# Fitting a nanobody to a sulfurtransferase surface

A binder at this site has to cover nonpolar side chains while satisfying the hydroxyls, backbone groups and charges beside them, which are costly to remove from water. The target is a sulfurtransferase from Oceanospirillaceae, possibly one domain of it, and the binder is a nanobody. Everything said here about binding rests on calculations made on predicted structures, with nothing measured.

Target: MAKHDKTMTKAITLEVDNDGFLLNHFNWNEDIAQQLAENEGIDLTQNHWQLIHLIRQFYQEFDISPAMRPLTKYIKLHLGPEQASSIYLMQLFPQSPAKYLAKIAGLPRPENCL

Starting nanobody: QLQLVESGGGLVQAGGSLRLSCTASGSAVVYGWFRQGPGKEREFVAVIGGRSGRTYYVDSVKGRFTISRDNAKNTLYLQMNSLKSEDTAVYYCAAQPESDPDRIYWGKGTRVTVSS

Computed backbone of the complex, before any changes:
């Protein structure tokens, strides 16, 4: 009977599609983001959270999850060229930064999954 | 166009050390080392910010590998200590210049083989 109330609660509330994207993005919160990241093997740091909140701001402004180029332009504008680099983003979100950032931020899949 | 040239790869026994170098033809906003092992996809190893100097490592190399730069020579280094057989790979230098931050420029790679 080894359990954490937070762990049991998180596991019960998470509904995702076959690729791990949240089905009801209105239910997103930081605890759900943590669970989504854990499912992808990503340990969230302050640098991850900075980007998660920024992409949700993008979504609120433009009503779409950004593909890689709009994402990097937005990051450059708000954070700077280092954080906008693909190399920087890949060390935070391996392989497909735009895809995994949107997934963990509880947003729809970006077009073309770039 | 940014050009990157790696050197320093070779054959080394487990537990040994090796230092990779990468000379860049210009400056970049970020630099990294990636590697591709036999039958595996290319993975990041270490990243360093061009201005900030802040470093990031994949967990499997933390405490063993150190990324650094000599800004005056536009040279990137990867010091690899306590090498293991799973570190066997082709190591690639990568960078993104400020003038073209959307594009990753890659070196040709340098082979590192770690034997038992």
């Amino acid at each position: 009977m080894a359990k954490h109330d937070k762990t049991m609660t998180k596991a019960i509330t998470l509904e995702v599609d076959n690729d791990g994207f949240l089905l009801n993005h209105f239910n997103w919160n930081e605890d759900i983001a943590q669970q989504l990241a854990e499912n992808e093997g990503i340990d969230l740091t302050q640098n991850h959270w900075q980007l998660i909140h920024l992409i949700r701001q993008f979504y609120q402004e433009f009503d779409i999850s950004p593909a890689m180029r709009p994402l990097t332009k937005y990051i450059k504008l708000h954070l700077g060229p280092e954080q906008a680099s693909s190399i920087y983003l890949m060390q935070l979100f391996p392989q497909s930064p735009a895809k995994y950032l949107a997934k963990i931020a509880g947003l729809p899949r970006p077009e073309n999954c770039l | 166009q940014l050009q990157l040239v790696e050197s320093g790869g070779g054959l080394v026994q487990a537990g040994g050390s090796l230092r990779l170098s990468c000379t860049a033809s210009g400056s970049a906003v970020v630099y990294g080392w990636f590697r591709q092992g036999p039958g595996k996809e290319r993975e990041f190893v270490a990243v360093i910010g061009g201005r900030s100097g802040r470093t990031y490592y994949v967990d499997s190399v933390k405490g063993r590998f150190t990324i650094s730069r000599d800004n005056a020579k536009n040279t990137l280094y990867l010091q690899m200590n306590s090498l293991k057989s799973e570190d066997t790979a082709v190591y690639y230098c990568a960078a993104q210049p400020e003038s073209d931050p959307d594009r990753i420029y890659w070196g040709k790679g340098t082979r590192v083989t770690v034997s038992s």

Numbering runs sequentially along each chain, without an antibody scheme. Each step makes one edit to the reference, the best nanobody so far.

## 1. p.Gly49His

Predicted affinity falls with p.Gly49His. Binder Gly49 only grazes target Glu82, and the histidine variant cannot be placed reliably. Its rigid, polar ring may fit poorly here.

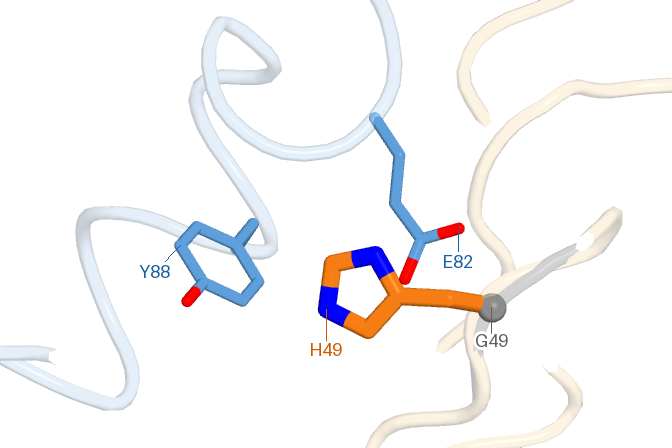
The p.Gly49His variant laid onto the earlier design's pose, with the old residue gray, the new one orange, and target Glu82 and Tyr88 blue. Each close-up shows one of several predicted models, with close polar atoms joined by dashes; the text goes by what most predictions agree on, which may be fewer bonds.

## 2. p.Gln96Asn

The edit p.Gln96Asn brings a predicted gain and enters the reference. Binder Gln96 lies against target Ser85, Ser86 and Ile87, hydrogen-bonding to the backbone of Ser86 and Ile87. Asparagine keeps those bonds and adds others to Ser85 and Ser86, so the shorter side chain probably positions its amide better. Elsewhere, binder Val30 reaches target Glu82, and the backbone of binder Asp102 bonds to target Ser86.

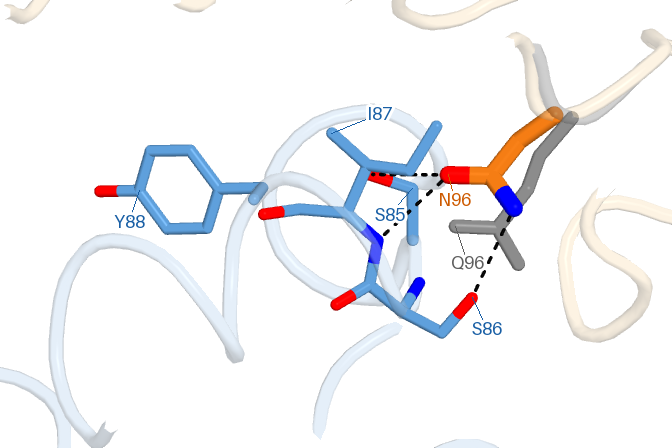
The p.Gln96Asn edit with target Ser85, Ser86, Ile87 and Tyr88.

## 3. p.Ser52Arg

The calculation strongly disfavors p.Ser52Arg. Binder Ser52 hydrogen-bonds to target Glu82. Arginine could in principle pair with that carboxylate, yet no dependable complex emerges, perhaps because it is too long.

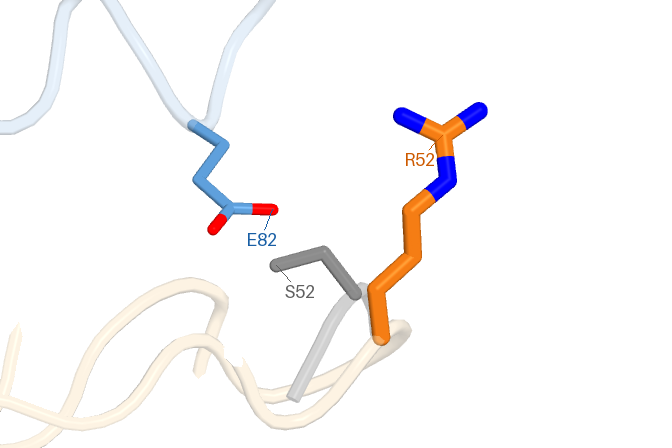
The p.Ser52Arg edit beside target Glu82.

## 4. p.Gly49Asn

With p.Gly49Asn, predicted affinity falls sharply. The glycine's faint contact with target Glu82 gives way to an uncertain binding arrangement. A polar amide may lack a suitable partner here, though no contacts confirm this.

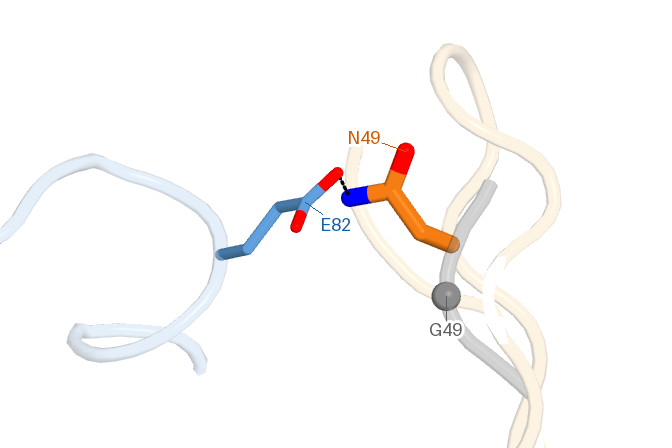
The p.Gly49Asn edit beside target Glu82.

## 5. p.Tyr31His

A large predicted loss follows p.Tyr31His. Binder Tyr31 hardly meets target Ile87, and the variant has no trustworthy placement. So slight a contact does not explain the loss; tyrosine may instead support the nanobody's own loops.

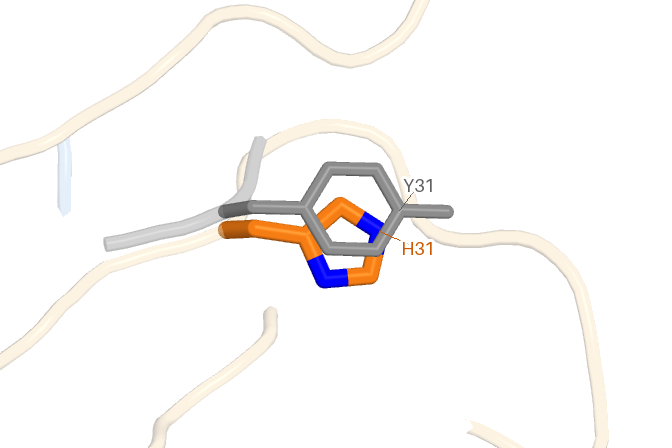
The p.Tyr31His edit, with no target residue near enough to draw.

## 6. p.Ser52Met

Predicted affinity falls steeply with p.Ser52Met. Methionine lacks the hydroxyl that bonds to target Glu82, and the model finds no convincing orientation. Together with the arginine result, this suggests a need for a small hydrogen-bond donor.

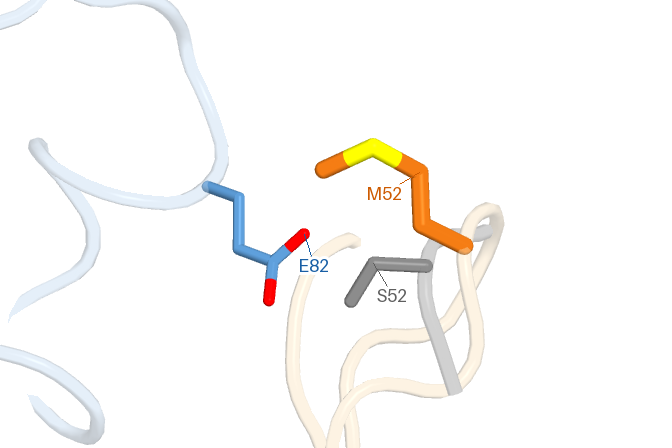
The p.Ser52Met edit beside target Glu82.

## 7. p.Gly49Leu

The calculation favors p.Gly49Leu, and the edit is carried forward. Where glycine only brushes target Glu82, leucine rests against both Glu82 and Tyr88. The backbones of binder Gly50 and Arg51 gain hydrogen bonds to target Glu82, and Arg51 also settles against it. Since histidine and asparagine are disfavored, leucine's nonpolar character and shape probably matter more than bulk alone.

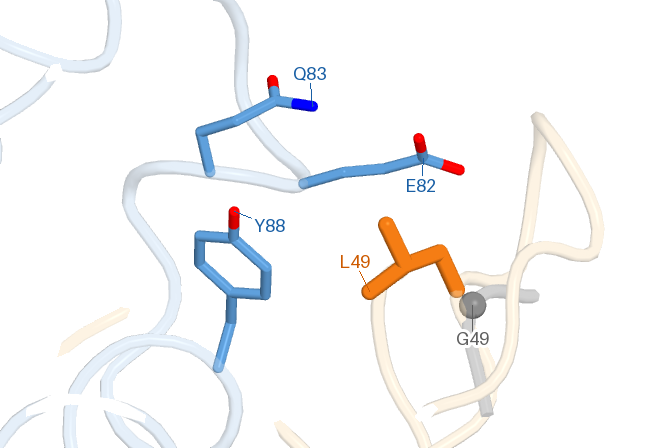
The p.Gly49Leu edit with target Glu82, Gln83 and Tyr88.

## 8. p.Glu98Leu

The edit p.Glu98Leu gives a predicted loss. Binder Glu98 touches target Pro81 and bonds through its backbone to target Lys76, whereas leucine holds no consistent contact. Binder Ile104 newly meets target Met90, which apparently does not compensate.

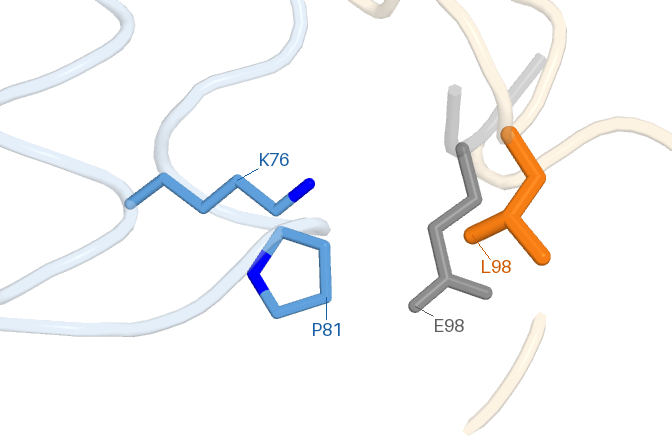
The p.Glu98Leu edit with target Lys76 and Pro81.

## 9. p.Tyr56Thr

With p.Tyr56Thr, predicted affinity falls. Binder Tyr56 hydrogen-bonds to target Asn47 and lies against Tyr88 and Gln91. Threonine retains only Gln91, presumably lacking the ring's reach and surface. New contacts from binder Arg51 to target Pro81 and binder Ile104 to target Met90 do not make up the difference.

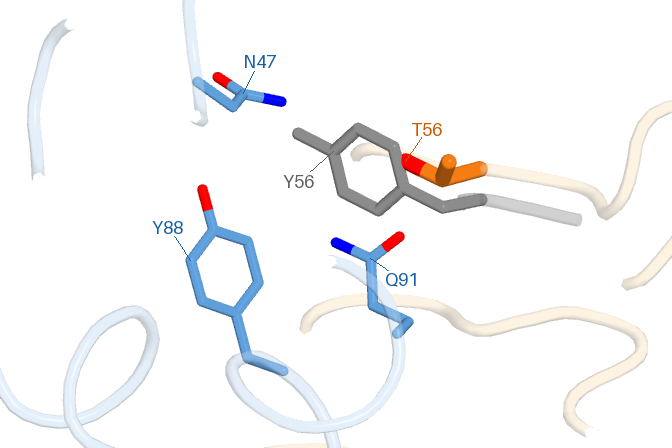
The p.Tyr56Thr edit with target Asn47, Tyr88 and Gln91.

## 10. p.Arg51Gln

Predicted affinity holds about level with p.Arg51Gln, so the reference stays. Both residues lean on target Glu82 and bond to it through their backbone, which may explain the tolerance. The salt bridge from binder Asp100 to target Arg69 disappears without evident cost.

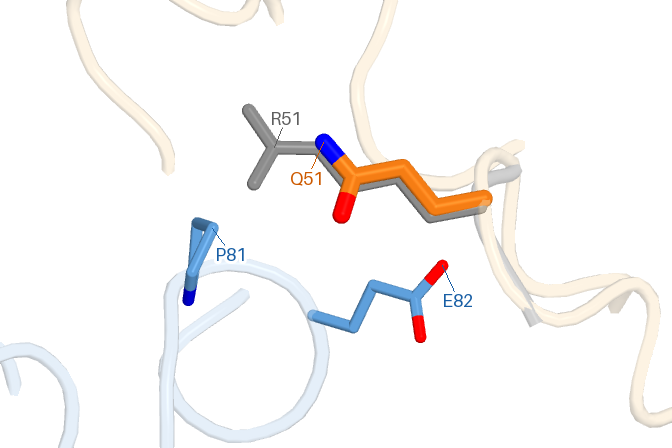
The p.Arg51Gln edit with target Pro81 and Glu82.

## 11. p.Glu98Trp

The calculation is nearly indifferent to p.Glu98Trp, which is not kept. Tryptophan loses the backbone bond to target Lys76 but stays against target Pro81. Leucine gives up both, suggesting that contact with the proline ring is what separates these variants.

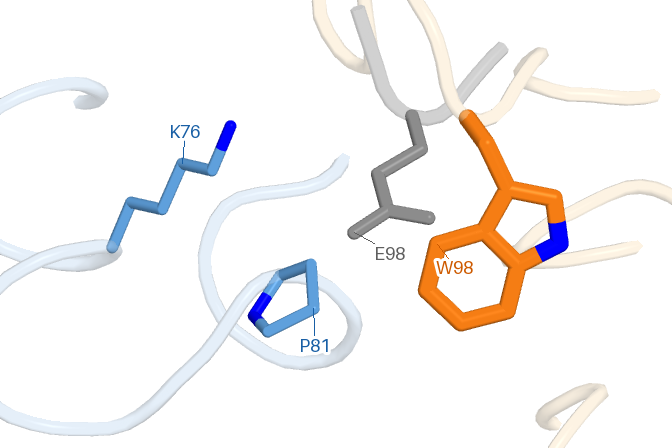
The p.Glu98Trp edit with target Lys76 and Pro81.

## 12. p.Asn96Val

The edit p.Asn96Val causes a large predicted loss. Valine's side chain cannot reproduce asparagine's hydrogen bonds along target Ser85, Ser86 and Ile87, and the nanobody's position becomes uncertain. That polar network probably anchors the binding loop.

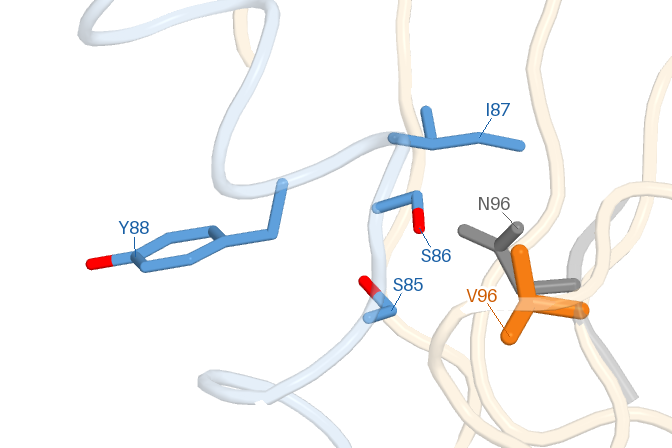
The p.Asn96Val edit with target Ser85, Ser86, Ile87 and Tyr88.

## 13. p.Pro101Gln

Little changes in predicted affinity with p.Pro101Gln, and the reference keeps proline. Packing shifts from target Ala84 and Ser85 to Lys76 and Pro81. The backbone-to-backbone bond with target Ser86 survives, but a further backbone bond to that serine goes, as does the bridge from binder Asp100 to target Arg69. The exchange appears roughly even.

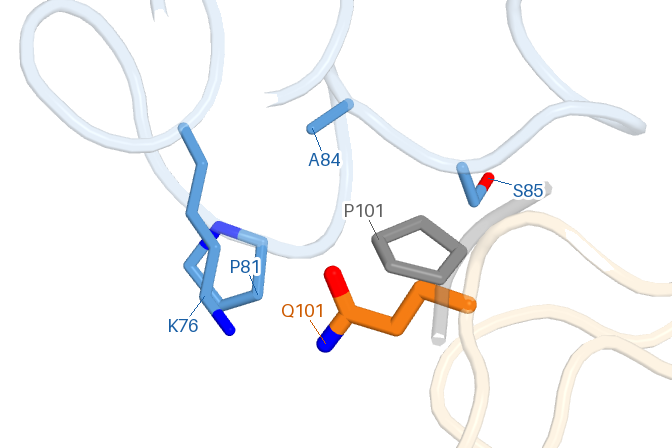
The p.Pro101Gln edit with target Lys76, Pro81, Ala84 and Ser85.

## 14. p.Leu49Ser

The edit p.Leu49Ser is heavily disfavored by the calculation. Serine still touches target Glu82 but no longer reaches Tyr88. Target Glu82 also loses its bond to the backbone of binder Gly50 and its packing with binder Arg51, supporting the idea that leucine organizes this loop. Binder Asp59 no longer sits near the like-charged target Asp43, but any relief is insufficient.

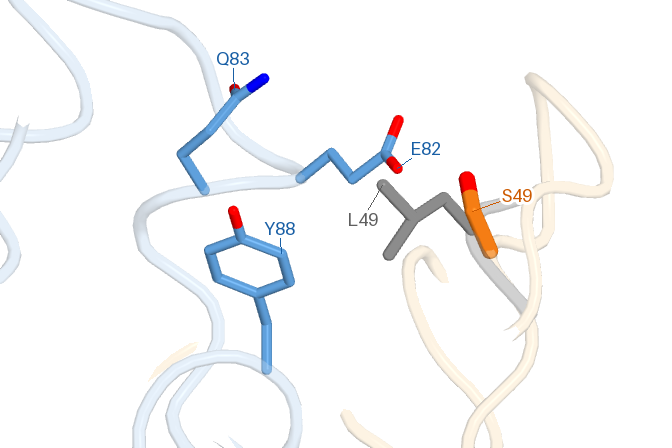
The p.Leu49Ser edit with target Glu82, Gln83 and Tyr88.

## 15. p.Pro101Leu

Predicted affinity rises sharply with p.Pro101Leu, which joins the reference. Leucine keeps proline's contacts with target Ala84 and Ser85 and its backbone bonds to Ser86, while adding Lys76 and Pro81. Glutamine trades one patch for the other, so covering both is the likely advantage.

Elsewhere, binder Ala94 meets target Ile87, binder Glu98 forms a salt bridge with target Lys76, and binder Asp102 touches target Arg69. The predicted gain comes even though binder Asp100 loses its bridge to target Arg69 and binder Asp102 its backbone bond to target Ser86.

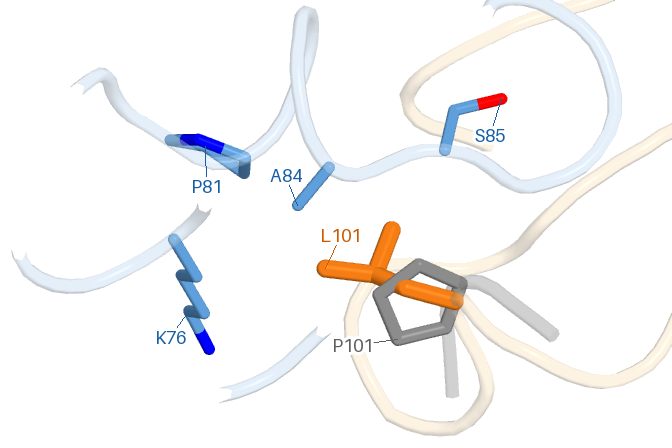
The p.Pro101Leu edit with target Lys76, Pro81, Ala84 and Ser85.

## 16. p.Val30Leu

The edit p.Val30Leu produces a large predicted loss. Leucine retains valine's contacts with target Glu82, Ser85 and Ile87 and adds Tyr88. However, binder Leu49 loses target Tyr88, binder Ala94 loses target Ile87, and binder Glu98 loses its bridge to target Lys76. The larger side chain seems to displace its neighbors, so an added contact needs judging against the whole interface.

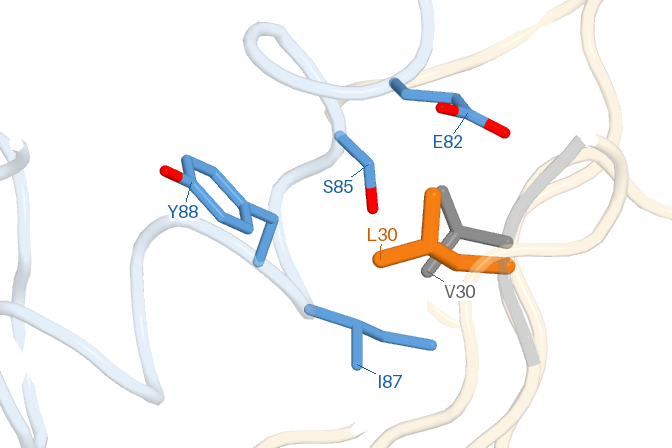
The p.Val30Leu edit with target Glu82, Ser85, Ile87 and Tyr88.

## 17. p.Ala94Pro

With p.Ala94Pro, predicted affinity falls steeply. Either residue touches target Ile87, but with proline, binder Val47 loses Ile87 and binder Leu49 loses target Tyr88. Proline restricts the backbone and lacks an amide hydrogen, so it may distort the strand beneath the binding surface.

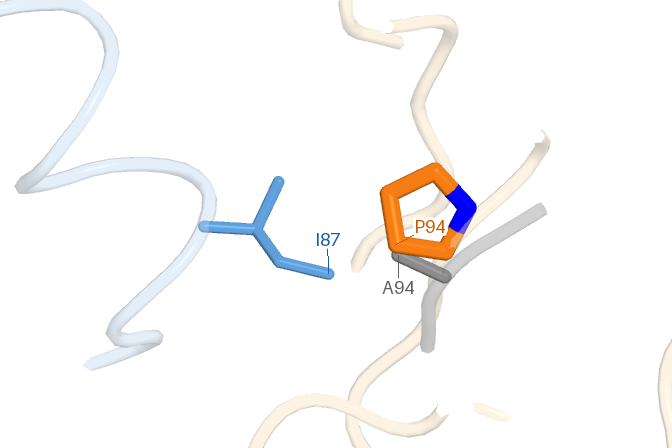
The p.Ala94Pro edit beside target Ile87.

## What the predictions favor

The best design combines p.Gln96Asn, p.Gly49Leu and p.Pro101Leu. It shows a large predicted gain over the start, and its interface is modelled with confidence.

Final nanobody: QLQLVESGGGLVQAGGSLRLSCTASGSAVVYGWFRQGPGKEREFVAVILGRSGRTYYVDSVKGRFTISRDNAKNTLYLQMNSLKSEDTAVYYCAANPESDLDRIYWGKGTRVTVSS

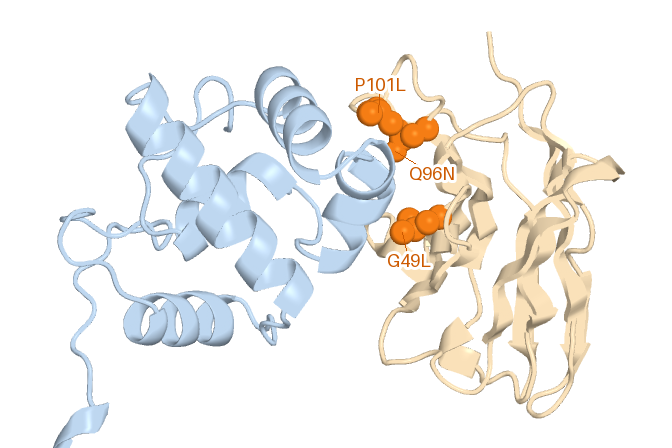
The final complex, with the target pale blue, the binder pale orange, and the changed side chains of binder Leu49, Asn96 and Leu101 as orange spheres.

The predictions favor short polar side chains where hydrogen bonds must line up: binder Asn96 along target Ser85 to Ile87, and binder Ser52 at target Glu82. Beside these they favor leucine at binder position 49, against target Glu82 and Tyr88, and at position 101, across target Lys76, Pro81, Ala84 and Ser85. Compact binder Val30 and Ala94 suit the nonpolar cluster around target Ile87, while aromatic binder Tyr56 covers target Tyr88 and Gln91. Binder position 51 tolerates glutamine, and position 98 tolerates tryptophan, which keeps contact with target Pro81.

On the binder, the calculations argue against long side chains at 52, polar ones at 49, valine at 96, leucine at 30 or 98, proline at 94, and smaller replacements for Tyr31 or Tyr56.